Reshaping a minibinder against an NTF2-related export protein

The starting design is an 84-residue minibinder that lays its first helix and first strand across a sheet of its target, an NTF2-related export protein from Baetidae.

Target sequence: MNKSQRDKNDLACQAADEFCKLYYECMDKTRHLINKLYLDSGLMVYNGTGVSGKDNIQKFIAELPATSHTISSLDAQPISEFAVGQQSTLTILIAGNVRIADRKPAYFVQDFTVTVHDSKWRIVSDCFRLQEPMT

Starting design: SEERRALERYAEAFARQLKSQVERLYAAGLIREGTEFPFRFRTASGRVYLRATVTFRDGRVLVRFRLADGSPLPLTREFRIARR

The predicted pose of the binder on its target:
Amino acid sequence: MNKSQRDKNDLACQAADEFCKLYYECMDKTRHLINKLYLDSGLMVYNGTGVSGKDNIQKFIAELPATSHTISSLDAQPISEFAVGQQSTLTILIAGNVRIADRKPAYFVQDFTVTVHDSKWRIVSDCFRLQEPMT
Amino acid sequence: SEERRALERYAEAFARQLKSQVERLYAAGLIREGTEFPFRFRTASGRVYLRATVTFRDGRVLVRFRLADGSPLPLTREFRIARR
């Protein structure tokens, strides 16, 4: 990997880290604002359930039990498939654990595709999958 | 060992997420045949503990995992992508 590509990957991971901290803080503490992180046409898959559109995503998330997320692992890649000369879209892959309501934490994985819209990162699509409980 | 089992847990879960993500990117026209990209799985402190190479070729996603030092894990996953 040459220096220029490494620099792009490092910047992508830094941006992803900042976005994910914002996302989970919002999800865990100010969930009523979560729709602001999605494009109007955003898509979510949550444990196999697909939800289309930021207003529908807001409603779906509001009905979930309270959550507390901890990130264990993160990687990000810029999408370089030829756009308009600047990277404005990232793919992000997360693993960690989540406490849902007052139950024991469980492992989760989540991916995001985010793009810059109106000078902020917005979710194009995401997919969340709960894994086995932690012992 | 327990540490190896934890790594295999995440590798399996990551493979499933990568398949889904590649399917979505392919449907959107954002990746093409022959695309290959690395992943470096990092702790919150930034330490790389697992590497993967994802290859999309001939309608298939191949995910190969290696330890941080480059030695291979005996984990390879292959998926076919639904055609559109």

On the binder's helix, F14 and L18 rest on target L93, and L25 on target I79 and T91. Between them, Q17, Q21 and R24 gather around target D111. The binder's strand, from P38 to R42, makes backbone hydrogen bonds to target Q77, D75 and L74, and Y49, on the next strand, meets target S73.

All structures and outcomes here come from a prediction model, with no experimental check. Each mutant is built on, and compared with, the best design so far, which I call the parent sequence.

The first mutant combines I31F, F39Y and Y49L, and its predicted affinity is diminished. In the parent, F39 lies against target D75, Y49 hydrogen-bonds to target S73, and the loop residue I31 has no lasting contact. Leucine cannot make that hydrogen bond, but the mutant has no reliable placement on the target, so blame is hard to assign.

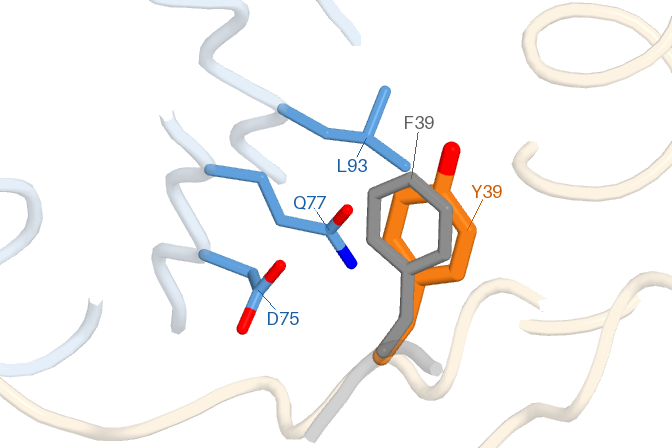
F39Y beside target D75, Q77 and L93, with the old side chain gray, the new one orange and target residues blue. Here and below, any dashes link polar atoms that lie close in one sampled model; the discussion ignores those that don't recur across predictions.

Against the target, the L25Y, I31L, R42K mutant is predicted to perform far worse than the parent sequence. The model cannot dock it with confidence. R42 bonds to target L74 through its backbone, which lysine could also do, so I suspect tyrosine crowds the space L25 fills against target I79 and T91. That is only a guess.

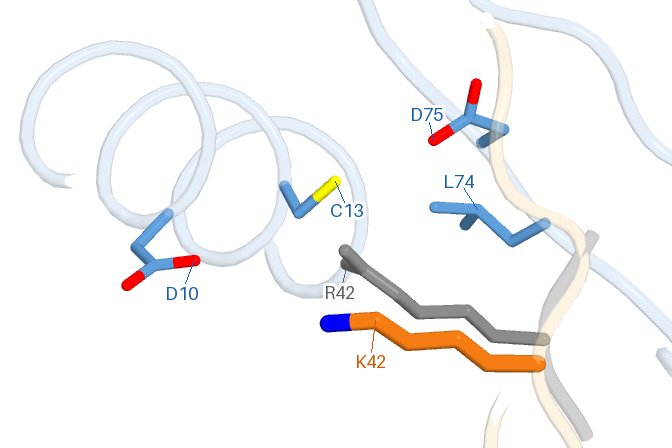
R42K, overlaid on the parent's pose, near target D10, C13, L74 and D75.

Taken together, Y10Q, R16L and F41L strengthen the modelled interface, and this mutant becomes the parent sequence. Position 10 moves from target A95 to M134. L16 gives up arginine's hydrogen bond to target Q131 and only grazes R129, while L41 brushes target S73 and L93, where phenylalanine leaned on L93. These lighter contacts do not explain the gain, and no one replacement can claim it.

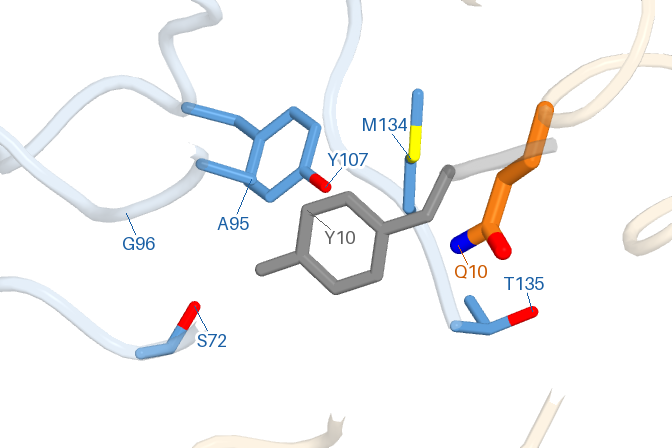
Y10Q among target S72, A95, G96, Y107, M134 and T135.

The R40Q mutant behaves in the model as a weaker binder. This strand position keeps its backbone hydrogen bond to target D75, and the only loss is a distant one, between binder R32 and target F82. A positive charge near the aspartate may help, though the contacts here do not show it.

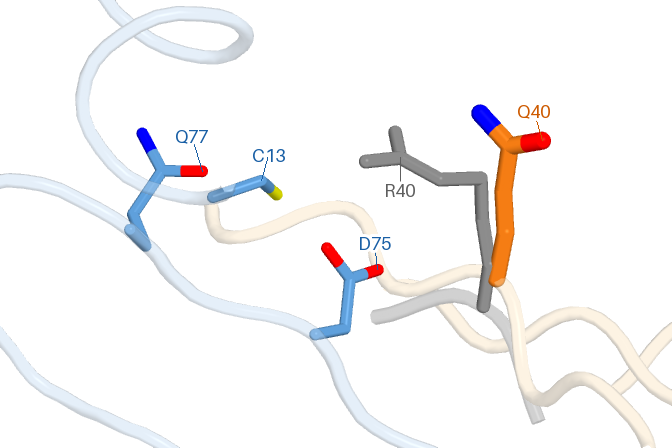
R40Q with target C13, D75 and Q77.

With R40Y, the design is expected to bind much less strongly. It has no dependable pose, so the bond to target D75 cannot be followed. Tyrosine removes the charge as glutamine does, and its rigid ring may be harder to accommodate beside the target's strand.

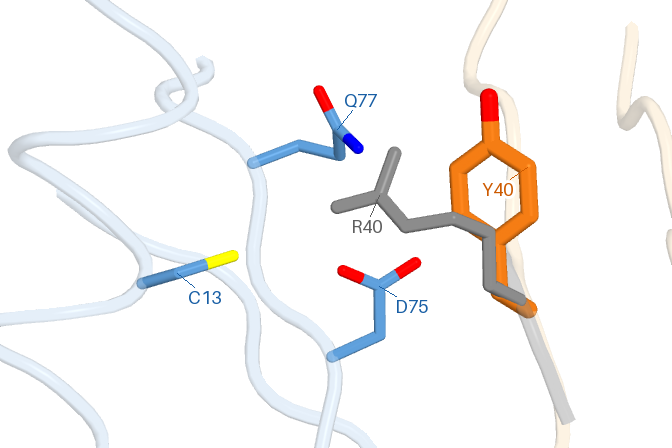
R40Y, overlaid on the parent's pose, with target C13, D75 and Q77.

When Q21N, R40N and R42S go in together, the predicted complex weakens sharply and its arrangement becomes uncertain. In the parent, Q21 touches target T91 and D111 and bonds to the backbone of F112, which the shorter asparagine may not reach. R40 and R42 bond through their backbones to target D75 and S73, and replacing both also strips two positive charges from the strand.

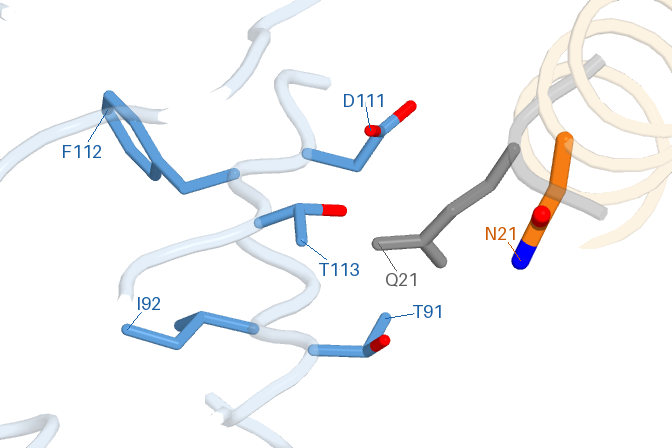
Q21N near target T91, I92, D111, F112 and T113.

For Q17F, Q21T and R24L, computed affinity falls far below that of the parent sequence, with no convincing pose. All three original residues meet target D111: Q17 by a hydrogen bond, Q21 by packing and R24 by a salt bridge. Phenylalanine and leucine offer a carboxylate nothing, so the aspartate would plausibly be covered without its partners.

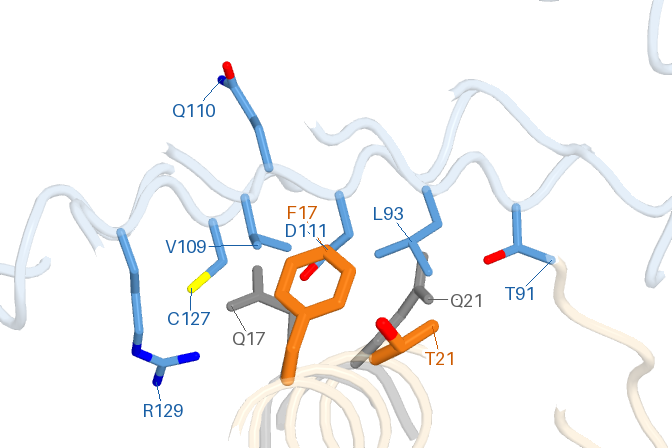
Q17F and Q21T, overlaid on the parent's pose, with target T91, L93, V109, D111, C127 and R129.

Q21L alone is predicted to perform better against the target and is carried forward. Leucine forfeits the hydrogen bond to the backbone of target F112, but keeps T91 and D111 and adds L93. Binder R24 shifts from target S125 to C127, and binder F37 reaches target I79. I infer that this site rewards nonpolar packing, with Q17 and R24 still there to satisfy the aspartate.

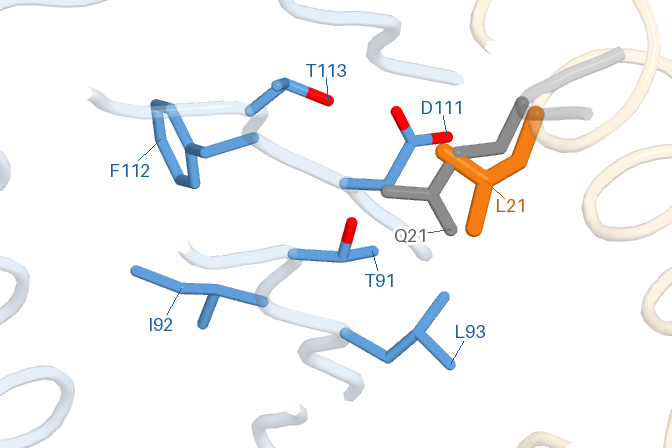
Q21L among target T91, I92, L93, D111, F112 and T113.

The model says R32S leaves the interface about as strong as before, and the parent sequence stays. In this background neither arginine nor serine holds a steady contact from the loop. A salt bridge from binder R9 to target E132 disappears at no evident cost.

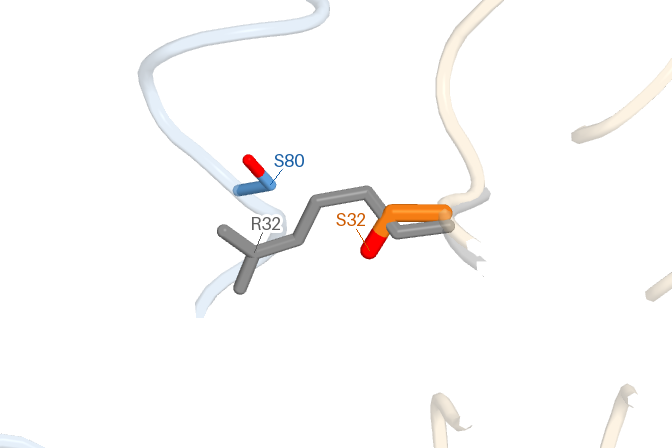
R32S near target S80.

The Q17Y, P38S, R42N mutant comes out as a badly compromised binder in the prediction, with no trustworthy docking. The parent's Q17 bonds to target D111, R129 and the backbone of C127, a network that suits a small amide able to both donate and accept. Tyrosine is unlikely to reproduce it, although the strand replacements, facing target Q77, S72 and S73, may share the blame.

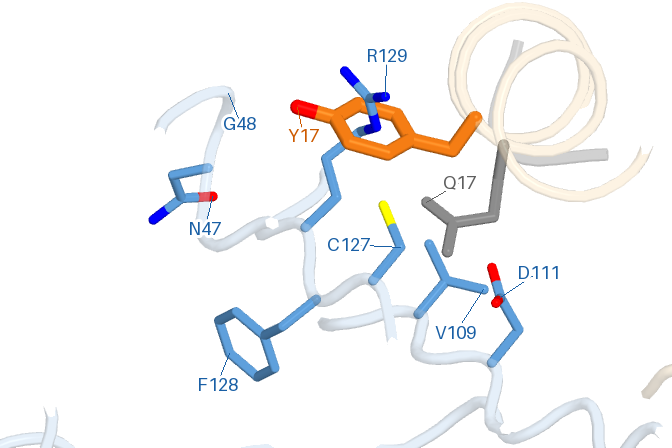
Q17Y, overlaid on the parent's pose, with target V109, D111, C127, F128 and R129.

The P38D mutant probably binds about as strongly as the parent, by the model's estimate, and is not kept. Aspartate retains the backbone bond to target Q77 but trades proline's packing there for target M1. The pose shifts, and binder F39 gains target Q77 and T91 while binder R9 and R42 lose their bonds to target E132 and S72. The changes may simply cancel.

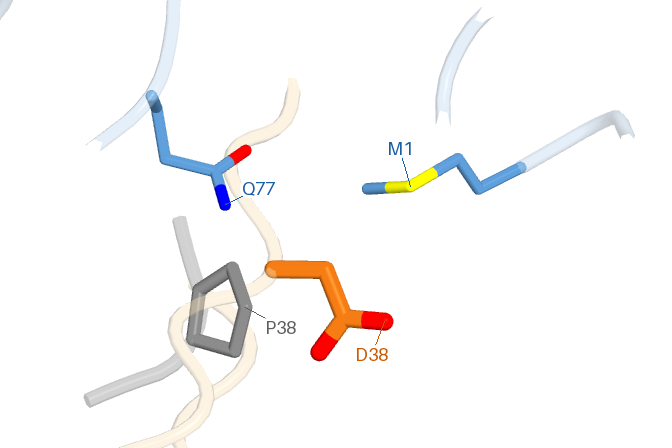
P38D with target M1 and Q77.

With L7V, L21M and F37Y, the computed complex weakens greatly. V7 loses leucine's contact with target M134. M21 keeps target T91 and D111 but lets go of L93, the contact leucine had added. Y37 sits on target Q77 and I79 just as phenylalanine did. The lost nonpolar packing is a reasonable suspect, but none of these replacements is isolated.

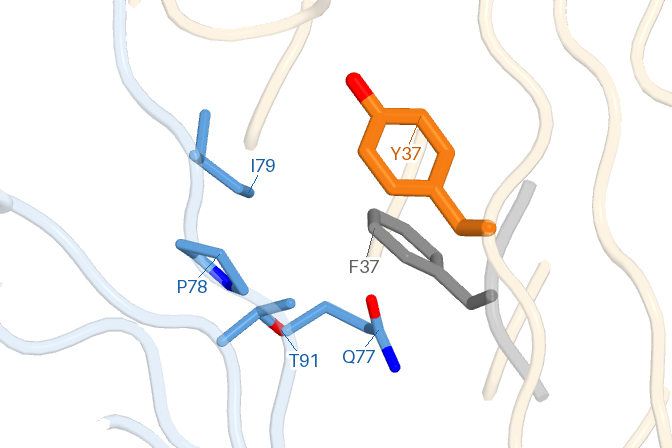
F37Y beside target Q77, P78, I79 and T91.

After F14R, predicted affinity is greatly diminished. Phenylalanine covers target A95 and V109, whereas arginine keeps only V109, and nearby binder Q17 loses its bonds to target D111 and C127. A charge on this nonpolar patch is probably costly in itself, and it seems to unsettle the polar network one helical turn away.

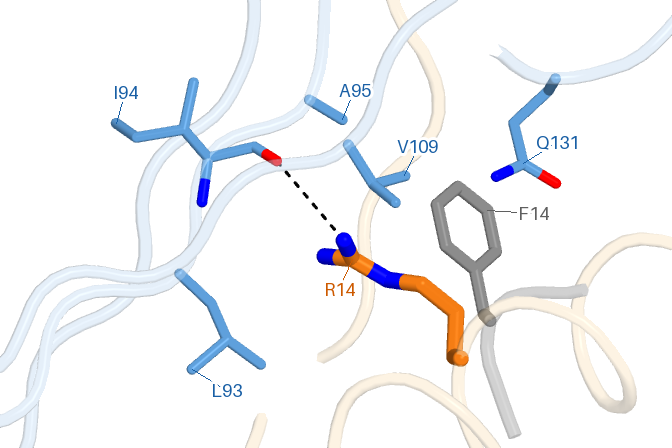
F14R among target L93, I94, A95, V109 and Q131.

A mutant carrying R32S, F37I and R66T is expected to outperform the parent sequence, and takes its place. Positions 32 and 66 have no steady target contact before or after, and I37 keeps target Q77 while releasing I79. Binder F39 now settles on target Q77 and T91, and binder L41 on L93, although R40 loses a salt bridge with target D75 and R42 its backbone bonds to target S72 and S73. The smaller residue at 37 may let the strand reseat. R32S alone was neutral, but the credit cannot be divided further.

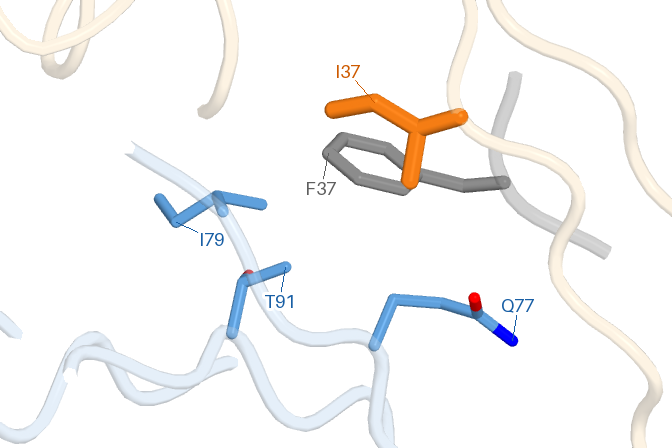
F37I with target Q77, I79 and T91.

Made on this new parent, P38D strengthens the predicted interface and is kept. The backbone bond to target Q77 is the same before and after, so the contacts give no explanation. Since this replacement was neutral earlier, its value apparently depends on the sequence around it.

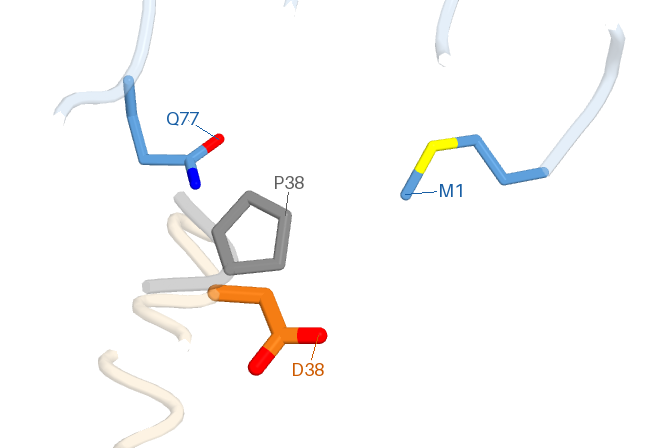
P38D near target M1 and Q77.

The L41R mutant is modelled as a severely compromised binder. Leucine points from the strand onto target L74 and L93, but arginine turns toward S73 and A95. Binder F14 then loses target A95 and V109, and Q17 its bond to target D111. As at position 14, the nonpolar middle of the interface seems to have no place for a long, charged side chain.

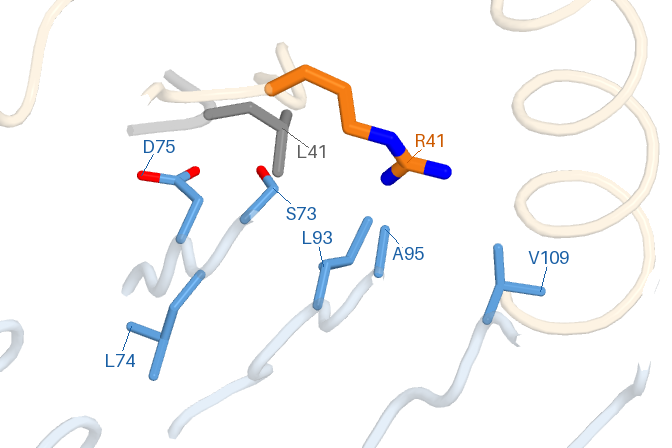
L41R among target S73, L74, D75, L93, A95 and V109.

A44L is predicted to bind about as strongly as the parent and is set aside. Alanine, in the loop after the first strand, just skims target S72, while leucine reaches target I71. An extra contact at the rim evidently need not add much.

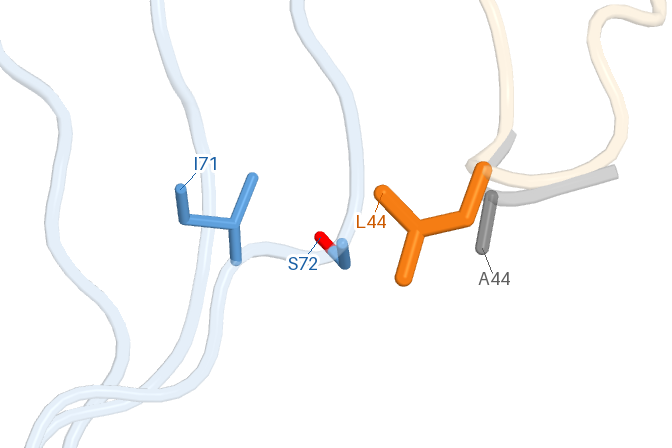
A44L beside target I71 and S72.

Under L21N, R24Y and D38S, the modelled complex weakens drastically and no pose is well supported. The parent's L21 rests against target D111, R24 pairs with that aspartate and lies on target C127, and D38 bonds to target Q77 through its backbone. Losing both the nonpolar side chain and the salt bridge could account for it, though their shares are unknown.

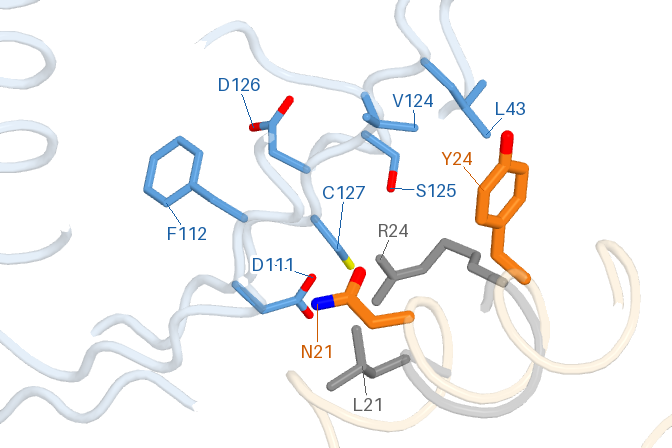
R24Y and L21N, overlaid on the parent's pose, near target D111, F112, S125, D126 and C127.

For F14L, L25F and F39Y, computed affinity drops steeply, and the binder's position is unresolved. In the parent, F14 covers target L93, A95 and V109, L25 fits against I79 and T113, and F39 spans D75, Q77, T91 and L93. The replacements shrink the first, enlarge the second and add a hydroxyl to the third, which suggests that shape matters as well as hydrophobicity.

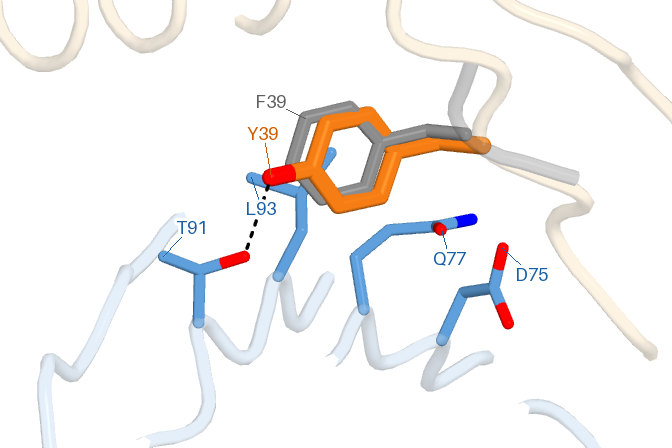
F39Y with target D75, Q77, T91 and L93.

The best design overall carries Y10Q, R16L, Q21L, R32S, F37I, P38D, F41L and R66T. It is predicted to bind far better than the start, with a confidently modelled interface.

Final design: SEERRALERQAEAFALQLKSLVERLYAAGLISEGTEIDFRLRTASGRVYLRATVTFRDGRVLVRFTLADGSPLPLTREFRIARR

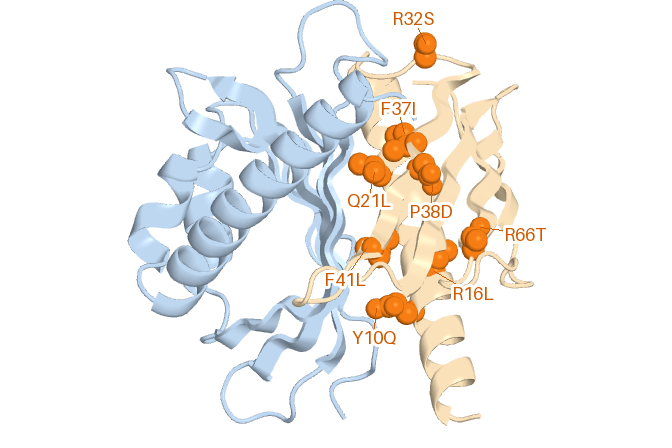
The whole final complex, with the target pale blue, the binder pale orange and side chains that differ from the start as orange spheres.

For this target, the predictions favor a nonpolar cover over its L93, A95 and V109, supplied by binder F14, L18, F39 and L41, with L25 and L30 extending it to target I79. Leucine is preferred to glutamine at binder position 21. Beside that patch, target D111 appears to want polar partners: an amide at 17, which also bonds to target R129 and C127, and a positive charge at 24. Those two positions were only replaced in groups, so the evidence is less direct.

The predictions also favor a binder strand hydrogen-bonded along target L74, D75 and Q77, with arginine at 40 and, in the final setting, aspartate at 38. Binder positions 32 and 44 look tolerant. What they argue against most clearly is arginine at 14 or 41 and glutamine or tyrosine at 40. More tentatively, they discourage aromatic rings at 17, 24 or 25, a hydroxyl on the ring at 39, and short polar side chains at 21.